Designing a minibinder against a Pseudonocardia HEPN domain protein

The starting design is a helical minibinder of 64 residues that lays its second and third helices against the SAV-6107-like HEPN domain-containing protein from Pseudonocardia sp. 73-21. Every structure and binding effect here is computed rather than measured.

Target sequence: MVMGTPLSATSQRRIRVLLVRQDLELLAADLLRAAEGGVAADRTHAYIRSRLLLVAAGASGEEWLQLRNVARRAGTVYRETSDVLHSNRAFGDVPEVLVTEWEEVVATLRAAVAEKLQPMSAEGIEQ

Starting binder: MKKEEEIKELAKQSPIFKFIFEIVKKDDEESKEQARILLDDLREIYPGDSEMEAKADFIDDLLE

Predicted complex (target, then binder):
């Protein structure tokens, strides 16, 4: 036990897992808001994983498939982190490499969402 | 009987189904494949969710 002690590697990894989930929830909310024109934002967490698939909206061909695959991988991360948070044993055993991989998936999705929501793309000039 | 109204109601309630319906409207082979992939994705994401499975089955019937 360390000082108000969240300095253990296990405690630090727990915080990073919570941040991964928060990031995914925020990205899903951004995608939902864009899809609904900012009119209504249903923040029910039960649909986070399917909302991530909205990143592929408007894409075609290989880009569509790549975006769908990123969204599915991110959805799997959301499920895996939920399993960790609800398990009394798995949380203490989460390897550093796995948390790092989850963070990399979030970064990949964030870049895709940022590109999708650029103002130039919002002028919708392409086919 | 009122499939068009059911489609509109589902799309209002669910942005992912709205997205799928927009794909289905294109009515070409790539679009049908994309829709099937997304419906299978939803079934895998929400296993045992009978409401989600019923909605996915409804759209599968439209693809035939």
């Amino acid at each position: 036990m360390v000082m108000g002690t969240p300095l253990s590697a296990t405690s630090q990894r727990r915080i990073r897992v919570l941040l991964v989930r928060q990031d995914l929830e925020l990205l899903a909310a951004d995608l939902l808001r864009a899809a609904e024109g900012g009119v209504a934002a249903d923040r029910t967490h039960a649909y986070i994983r399917s909302r991530l698939l909205l990143v592929a909206a408007g894409a075609s061909g290989e880009e569509w498939l790549q975006l769908r695959n990123v969204a599915r991988r991110a959805g799997t991360v959301y499920r895996e982190t939920s399993d960790v948070l609800h398990s009394n044993r798995a949380f203490g055993d989460v390897p550093e490499v796995l948390v790092t991989e989850w963070e990399e998936v979030v970064a990949t999705l964030r870049a895709a969402v940022a590109e999708k929501l650029q103002p130039m793309s919002a002028e919708g000039i392409e086919q | 009987m009122k499939k068009e109204e059911e489609i509109k109601e589902l799309a209002k309630q669910s942005p992912i189904f709205k997205f799928i319906f927009e794909i289905v409207k294109k009515d070409d082979e790539e679009s049908k494949e994309q829709a099937r992939i997304l419906l299978d994705d939803l079934r895998e994401i929400y296993p045992g969710d009978s409401e989600m499975e019923a909605k996915a089955d409804f759209i599968d019937d439209l693809l035939e």

On the binder's second helix, Pro15 rests against target Leu32 and Glu36, Ile16 against Leu53, and Phe19 against Leu54, Ala56 and Ala57. On its third helix, Gln34, Ile37 and Leu38 gather around target Trp64, while Asp41 forms salt bridges with target Arg68 and Arg72, and Glu44 with Arg72. Binder Leu42, Ile45 and the loop residue Tyr46 cover the target's stretch from Ala46 to Ser50.

What happens if we change binder Ile16 to Met, Leu38 to Met, Asp41 to Trp and Glu44 to Asp? Predicted affinity is far lower, and the variant cannot be placed reliably on the target. Ile16 and Leu38 normally meet target Leu53, and the acids pair with its arginines. Tryptophan cannot make a salt bridge, a plausible cost, but any of the four changes may contribute. The starting design remains the current lead.

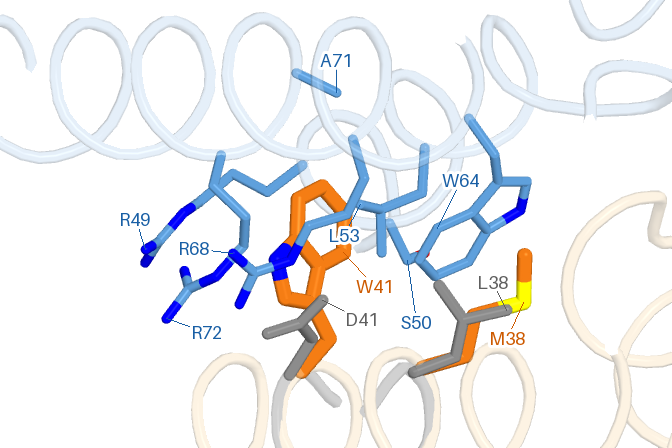
Binder Asp41 to Trp and Leu38 to Met are overlaid on the earlier pose near target Trp64, Arg68 and Arg72, with old side chains gray, new ones orange and target residues blue. These views use one predicted model apiece and draw its polar contacts as dashes; the description keeps to bonds found in a majority of the models.

What about Ala56 to Leu alone, in the binder's fourth helix? This variant ranks higher and becomes the current lead. Neither side chain keeps in contact with the target, so the interface does not explain the gain. The larger leucine may improve the binder's own packing.

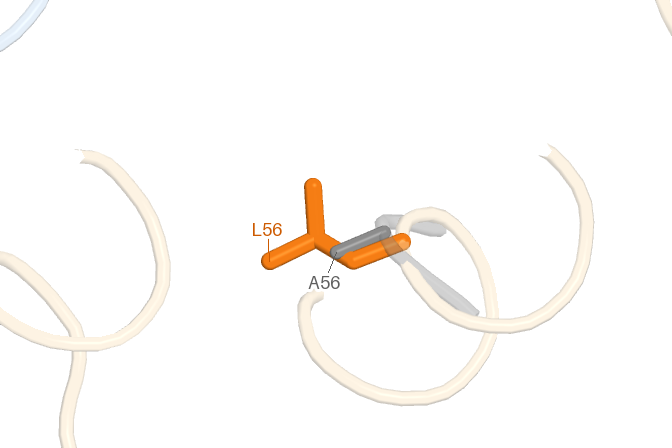
Binder Ala56 to Leu is shown, with no target residue near enough to draw.

How does the binder fare with Asp41 to Tyr, Glu44 to Asp and Tyr46 to Leu? Predicted binding is greatly reduced, with no dependable bound arrangement, and the changes are dropped. Tyrosine removes the charge facing target Arg68 and Arg72, aspartate shortens the other acid, and leucine lacks the hydroxyl for hydrogen bonding to target Ser50 and the Ala46 backbone. Any of these could matter.

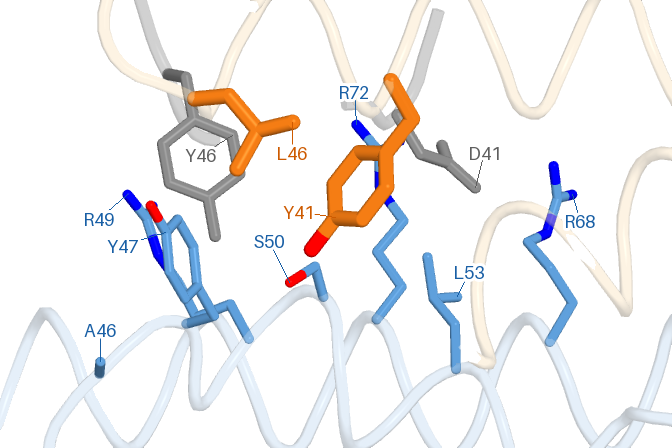
Binder Asp41 to Tyr and Tyr46 to Leu appear beside target Ala46, Ser50, Arg68 and Arg72.

Suppose the binder's third helix takes Glu30 to Gln, Leu38 to Val and Glu44 to Trp: what follows? The predicted effect is strongly negative, and the binder's placement becomes uncertain. In the current lead, Glu30 hydrogen bonds to the backbone of target Gly61, Leu38 touches target Leu53 and Trp64, and Glu44 pairs with Arg72. Trading that charge pair for a bulky ring is one possible cause.

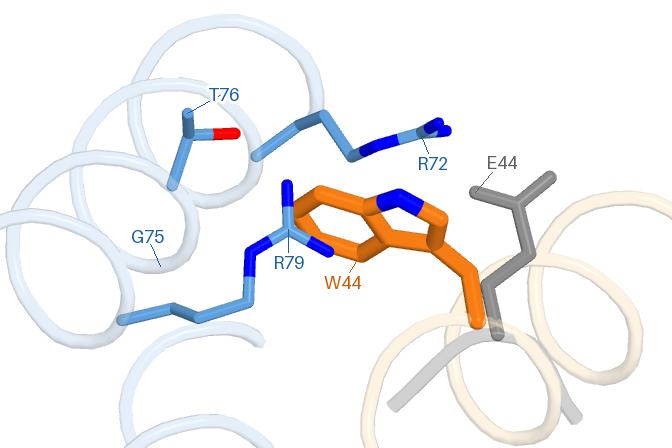
Binder Glu44 to Trp is drawn with target Arg72, Thr76 and Arg79.

Where do Phe19 to Met, Leu42 to Tyr, Glu44 to Asp and Ile45 to Arg leave the binder? It ranks far lower, without a trustworthy model of the complex. The ring against target Leu54, Ala56 and Ala57 is gone, the residue facing target Ser50 grows, and the acid serving Arg72 shortens. Arginine might also repel target Arg49, which isoleucine touches in the current lead. These effects cannot be separated.

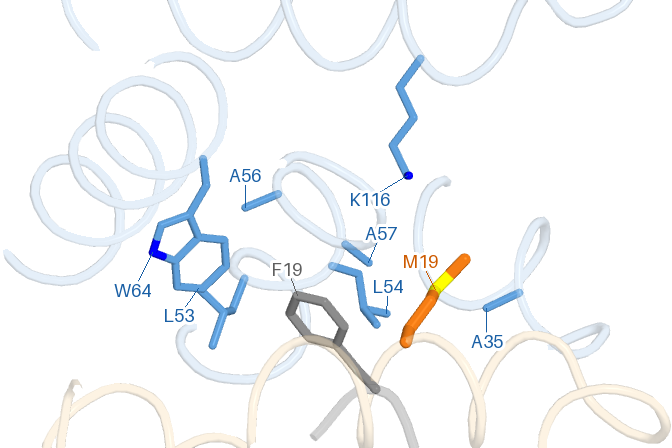
Binder Phe19 to Met is seen near target Leu54, Ala56, Ala57 and Trp64.

What does Gln13 to Glu do in the binder's first helix? Predicted binding is essentially unchanged, so the current lead keeps glutamine. Neither residue holds a contact with the target here, which may be why the added charge matters little.

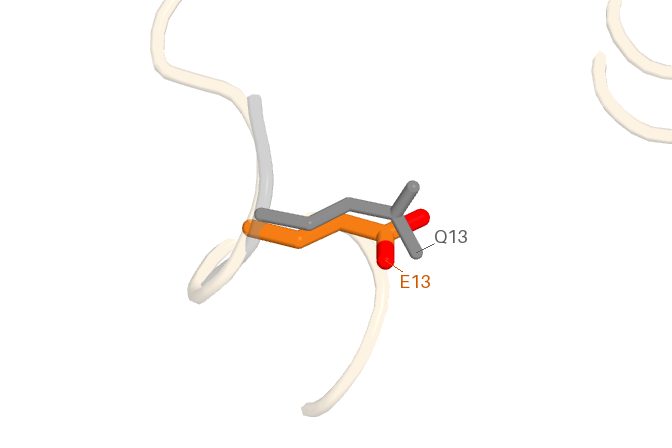
Binder Gln13 to Glu appears with no target residue within drawing distance.

And if we change binder Phe19 to Tyr, Ile37 to Leu and Leu38 to Val? Predicted affinity is higher, and all three pass into the current lead. Tyr19 keeps the ring's contacts with target Leu54, Ala56 and Ala57 and adds a hydrogen bond to Trp64. Leu37 lies against target Trp64 and Arg68, as isoleucine does. The smaller Val38 keeps Trp64 but loses target Leu53, which binder Asp41, Leu42 and Ile45 now touch. Both the hydrogen bond and the repacking may help, so no single change earns the credit.

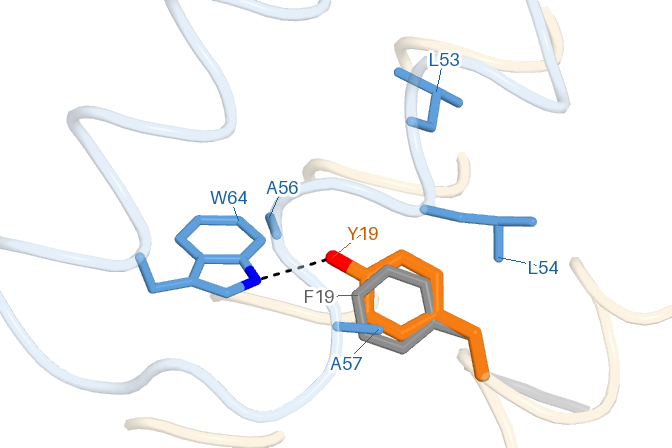
Binder Phe19 to Tyr is shown among target Leu54, Ala56, Ala57 and Trp64.

What would you expect from binder Tyr19 to Trp, Asp41 to Trp, Leu42 to Trp and Tyr46 to Met? Predicted binding is sharply reduced, and no convincing complex emerges. The variant gives up the hydroxyls that bond to target Trp64 and Ser50, and the acid bridging Arg68 and Arg72. Neighboring tryptophans may also be too bulky for the space Asp41 and Leu42 occupy against target Leu53.

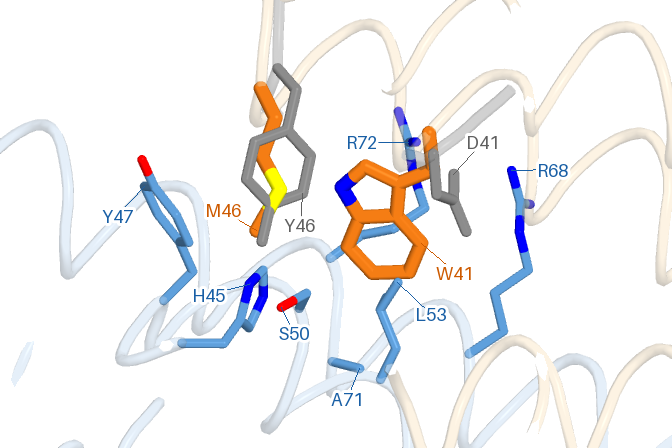
Binder Asp41 to Trp and Tyr46 to Met are laid onto the earlier pose near target Tyr47, Ser50, Arg68 and Arg72.

How about binder Gln13 to Glu, Pro15 to Ala and Gln34 to Met? The variant ranks about level, and the current lead stays. Glu13 still has no lasting partner. Ala15 keeps target Glu36 while exchanging Leu32 for Leu54, and Met34 takes over glutamine's contact with target Trp64. These look like even trades, though opposing effects could cancel.

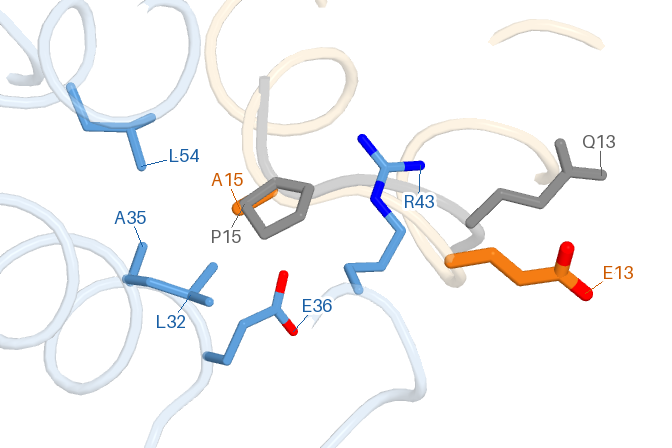
Binder Pro15 to Ala and Gln13 to Glu are drawn with target Leu32, Glu36 and Leu54.

Which way do binder Tyr19 to Phe, Asp41 to Ser and Ile45 to Ala move the prediction? Predicted affinity is much lower, and the bound position is in doubt. Phenylalanine cannot hydrogen bond to target Trp64, yet earlier leads dock with it. Suspicion therefore falls more on serine, which has no charge for target Arg68 and Arg72, and on alanine, which may leave Arg49, Ser50 and Leu53 less covered.

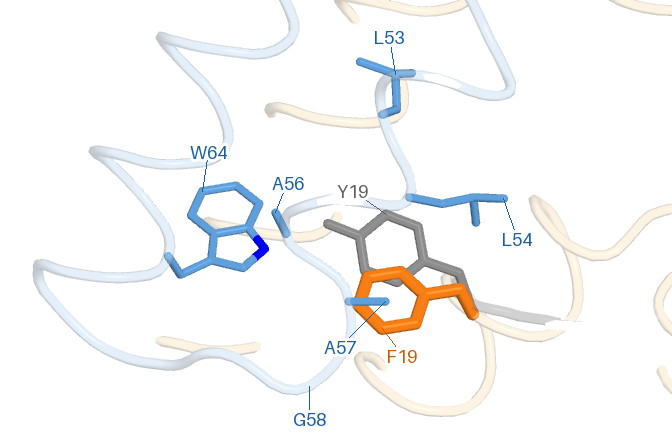
Binder Tyr19 to Phe is superimposed on the earlier pose beside target Leu54, Ala57 and Trp64.

What comes of Lys26 to Arg in the binder's second helix? The predicted effect is roughly neutral, and lysine is retained. Both side chains are positive and neither engages the target consistently, which fits the result.

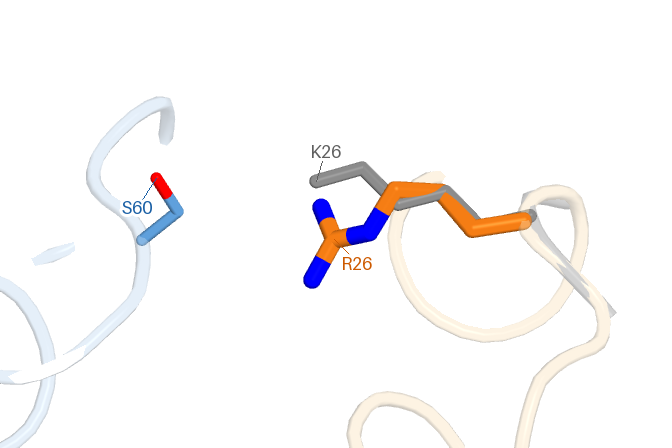
Binder Lys26 to Arg is shown with target Ser60.

How do binder Ile16 to Met, Tyr19 to Ala and Glu44 to Asp compare? The variant ranks far lower, with no reliable fit to the target. Alanine removes both the ring covering target Leu54, Ala56 and Ala57 and the hydrogen bond to Trp64, probably leaving a gap. The more flexible methionine facing target Leu53 and the shorter acid facing Arg72 may add to the loss.

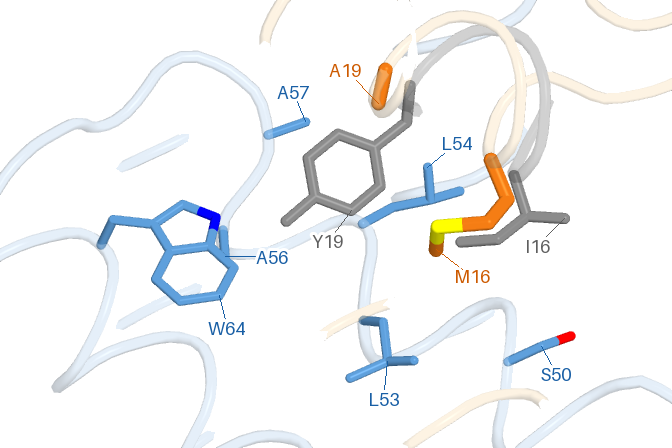
Binder Tyr19 to Ala and Ile16 to Met appear near target Leu53, Leu54, Ala57 and Trp64.

What if the binder's second helix takes Pro15 to Leu, Lys18 to Asn and Ile23 to Val? The predicted effect is strongly negative, although the binder still docks. Leu15 keeps target Leu32 and swaps Glu36 for Ala35. The glancing contacts of Lys18 with target Ala35 and of Ile23 with Trp64 disappear, and binder Ile45 loses target Leu53. Such small shifts do not fully explain so large a drop.

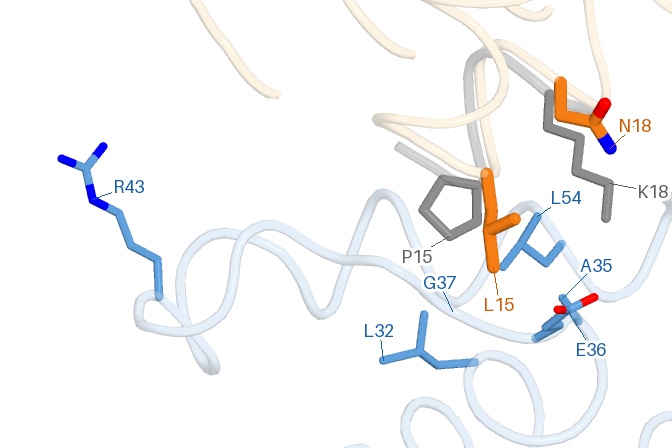
Binder Pro15 to Leu and Lys18 to Asn are drawn beside target Leu32, Ala35 and Glu36.

What is the effect of binder Ala11 to Lys, Lys12 to Arg and Gln34 to Lys? Predicted binding is improved, and this variant becomes the current lead. Positions 11 and 12, in the first helix, have no lasting target contact before or after. Lys34 lies against target Trp64 as glutamine does. Its long hydrocarbon stem and positive tip may suit that ring, but the contacts do not reveal which change helps.

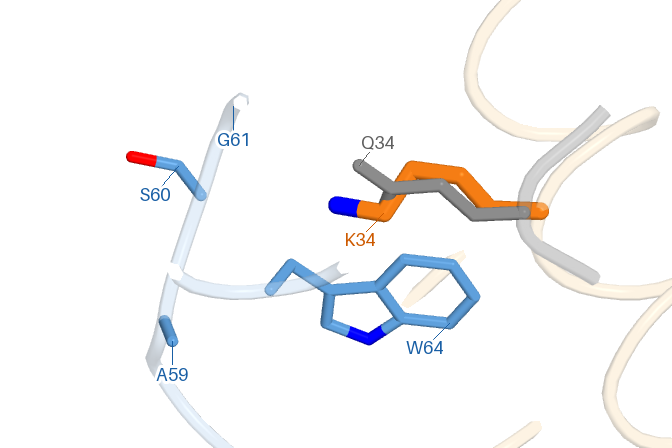
Binder Gln34 to Lys is seen with target Ser60, Gly61 and Trp64.

Where does a binder with Ile16 to Phe, Lys34 to Leu and Glu44 to Gln land? Its predicted affinity is far lower, and the model cannot settle on a placement. Phenylalanine may crowd target Leu53, leucine puts a shorter, branched chain opposite Trp64, and neutral glutamine cannot keep the salt bridge to Arg72. Each could share the blame.

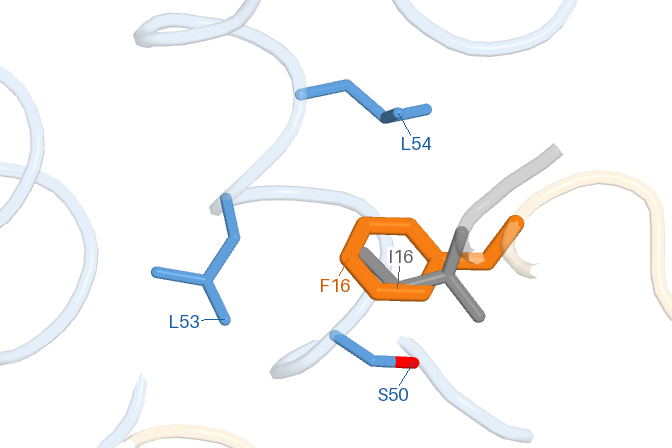
Binder Ile16 to Phe is shown near target Ser50, Leu53 and Leu54.

What results from binder Tyr19 to Leu, Asp41 to Ser, Leu42 to Ile and Glu44 to Phe? Predicted binding is greatly reduced, with no credible complex. Both acids facing the target's Arg68 and Arg72 patch are gone, as are the ring and hydroxyl of Tyr19. These seem likelier causes than the altered branching opposite target Ser50 and Leu53.

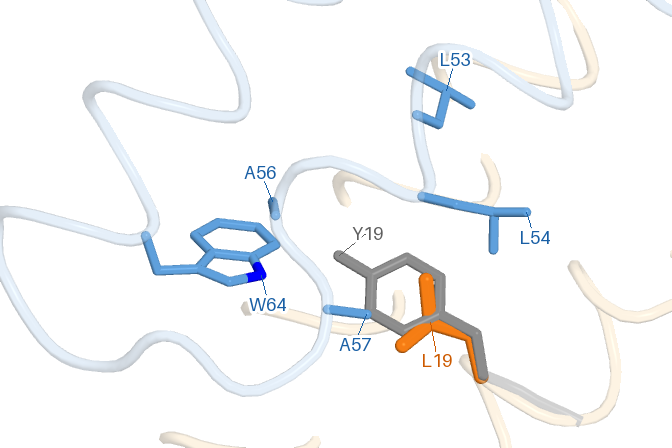
Binder Tyr19 to Leu is overlaid on the earlier pose among target Leu54, Ala56, Ala57 and Trp64.

And how do binder Gln13 to Glu, Pro15 to Ala, Val38 to Leu and Tyr46 to Phe work out? The predicted effect is positive, and all four are kept. Glu13 now touches and hydrogen bonds to target Tyr47. Phe46 gives up tyrosine's hydrogen bonds to target Ser50 and the Ala46 backbone and rests against Ala46 and Tyr47. Leu38 regains target Leu53 while keeping Trp64, and Ala15 only grazes the Leu32 region that proline covers. Binder Ser14 and Met52 also reach Tyr47, and Ile16 reaches Ser50, while binder Leu42 and Ile45 lose Leu53. Since Glu13 and Ala15 bring no gain in earlier variants, the benefit may depend on the combination shifting the binder toward target Tyr47.

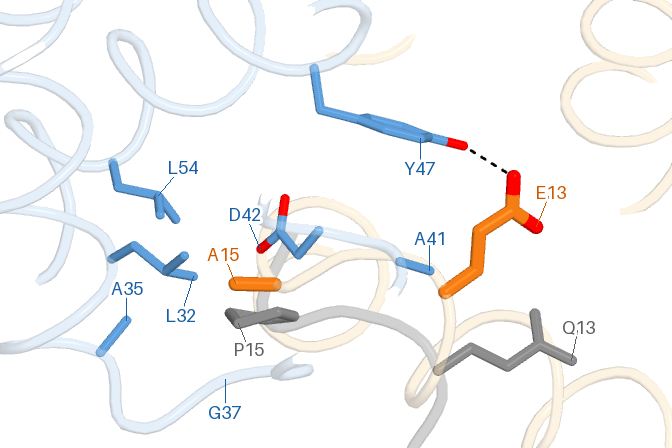
Binder Pro15 to Ala and Gln13 to Glu appear with target Leu32, Ala35, Tyr47 and Leu54.

That variant is the best overall and ranks far higher than the start, with a confidently modelled interface. It carries Ala11 to Lys, Lys12 to Arg, Gln13 to Glu, Pro15 to Ala, Phe19 to Tyr, Gln34 to Lys, Ile37 to Leu, Tyr46 to Phe and Ala56 to Leu.

Final binder: MKKEEEIKELKRESAIFKYIFEIVKKDDEESKEKARLLLDDLREIFPGDSEMEAKLDFIDDLLE

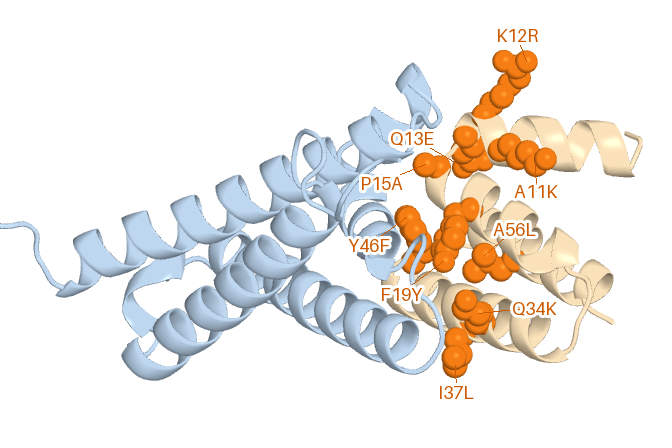
The whole final complex shows the target in pale blue and the binder in pale orange, with side chains that differ from the start as orange spheres.

So what does this target want from a binder? The predictions favor aspartate at 41 facing target Arg68 and Arg72, and glutamate at 44 facing Arg72. They favor aliphatic side chains at 16, 37, 38, 42 and 45 over the surface around target Ser50, Leu53 and Trp64, and a tyrosine at 19 that covers Leu54 and Ala57 while hydrogen bonding to Trp64. The top design also sets Lys34 against target Trp64, and Glu13 and an aromatic ring at 46 against target Tyr47. The predictions argue against neutralizing the acids at 41 and 44, shortening the one at 44, removing the rings at 19 and 46, or putting bulky aromatics at 16, 41, 42 or 44, though each of those warnings comes from variants with several changes at once.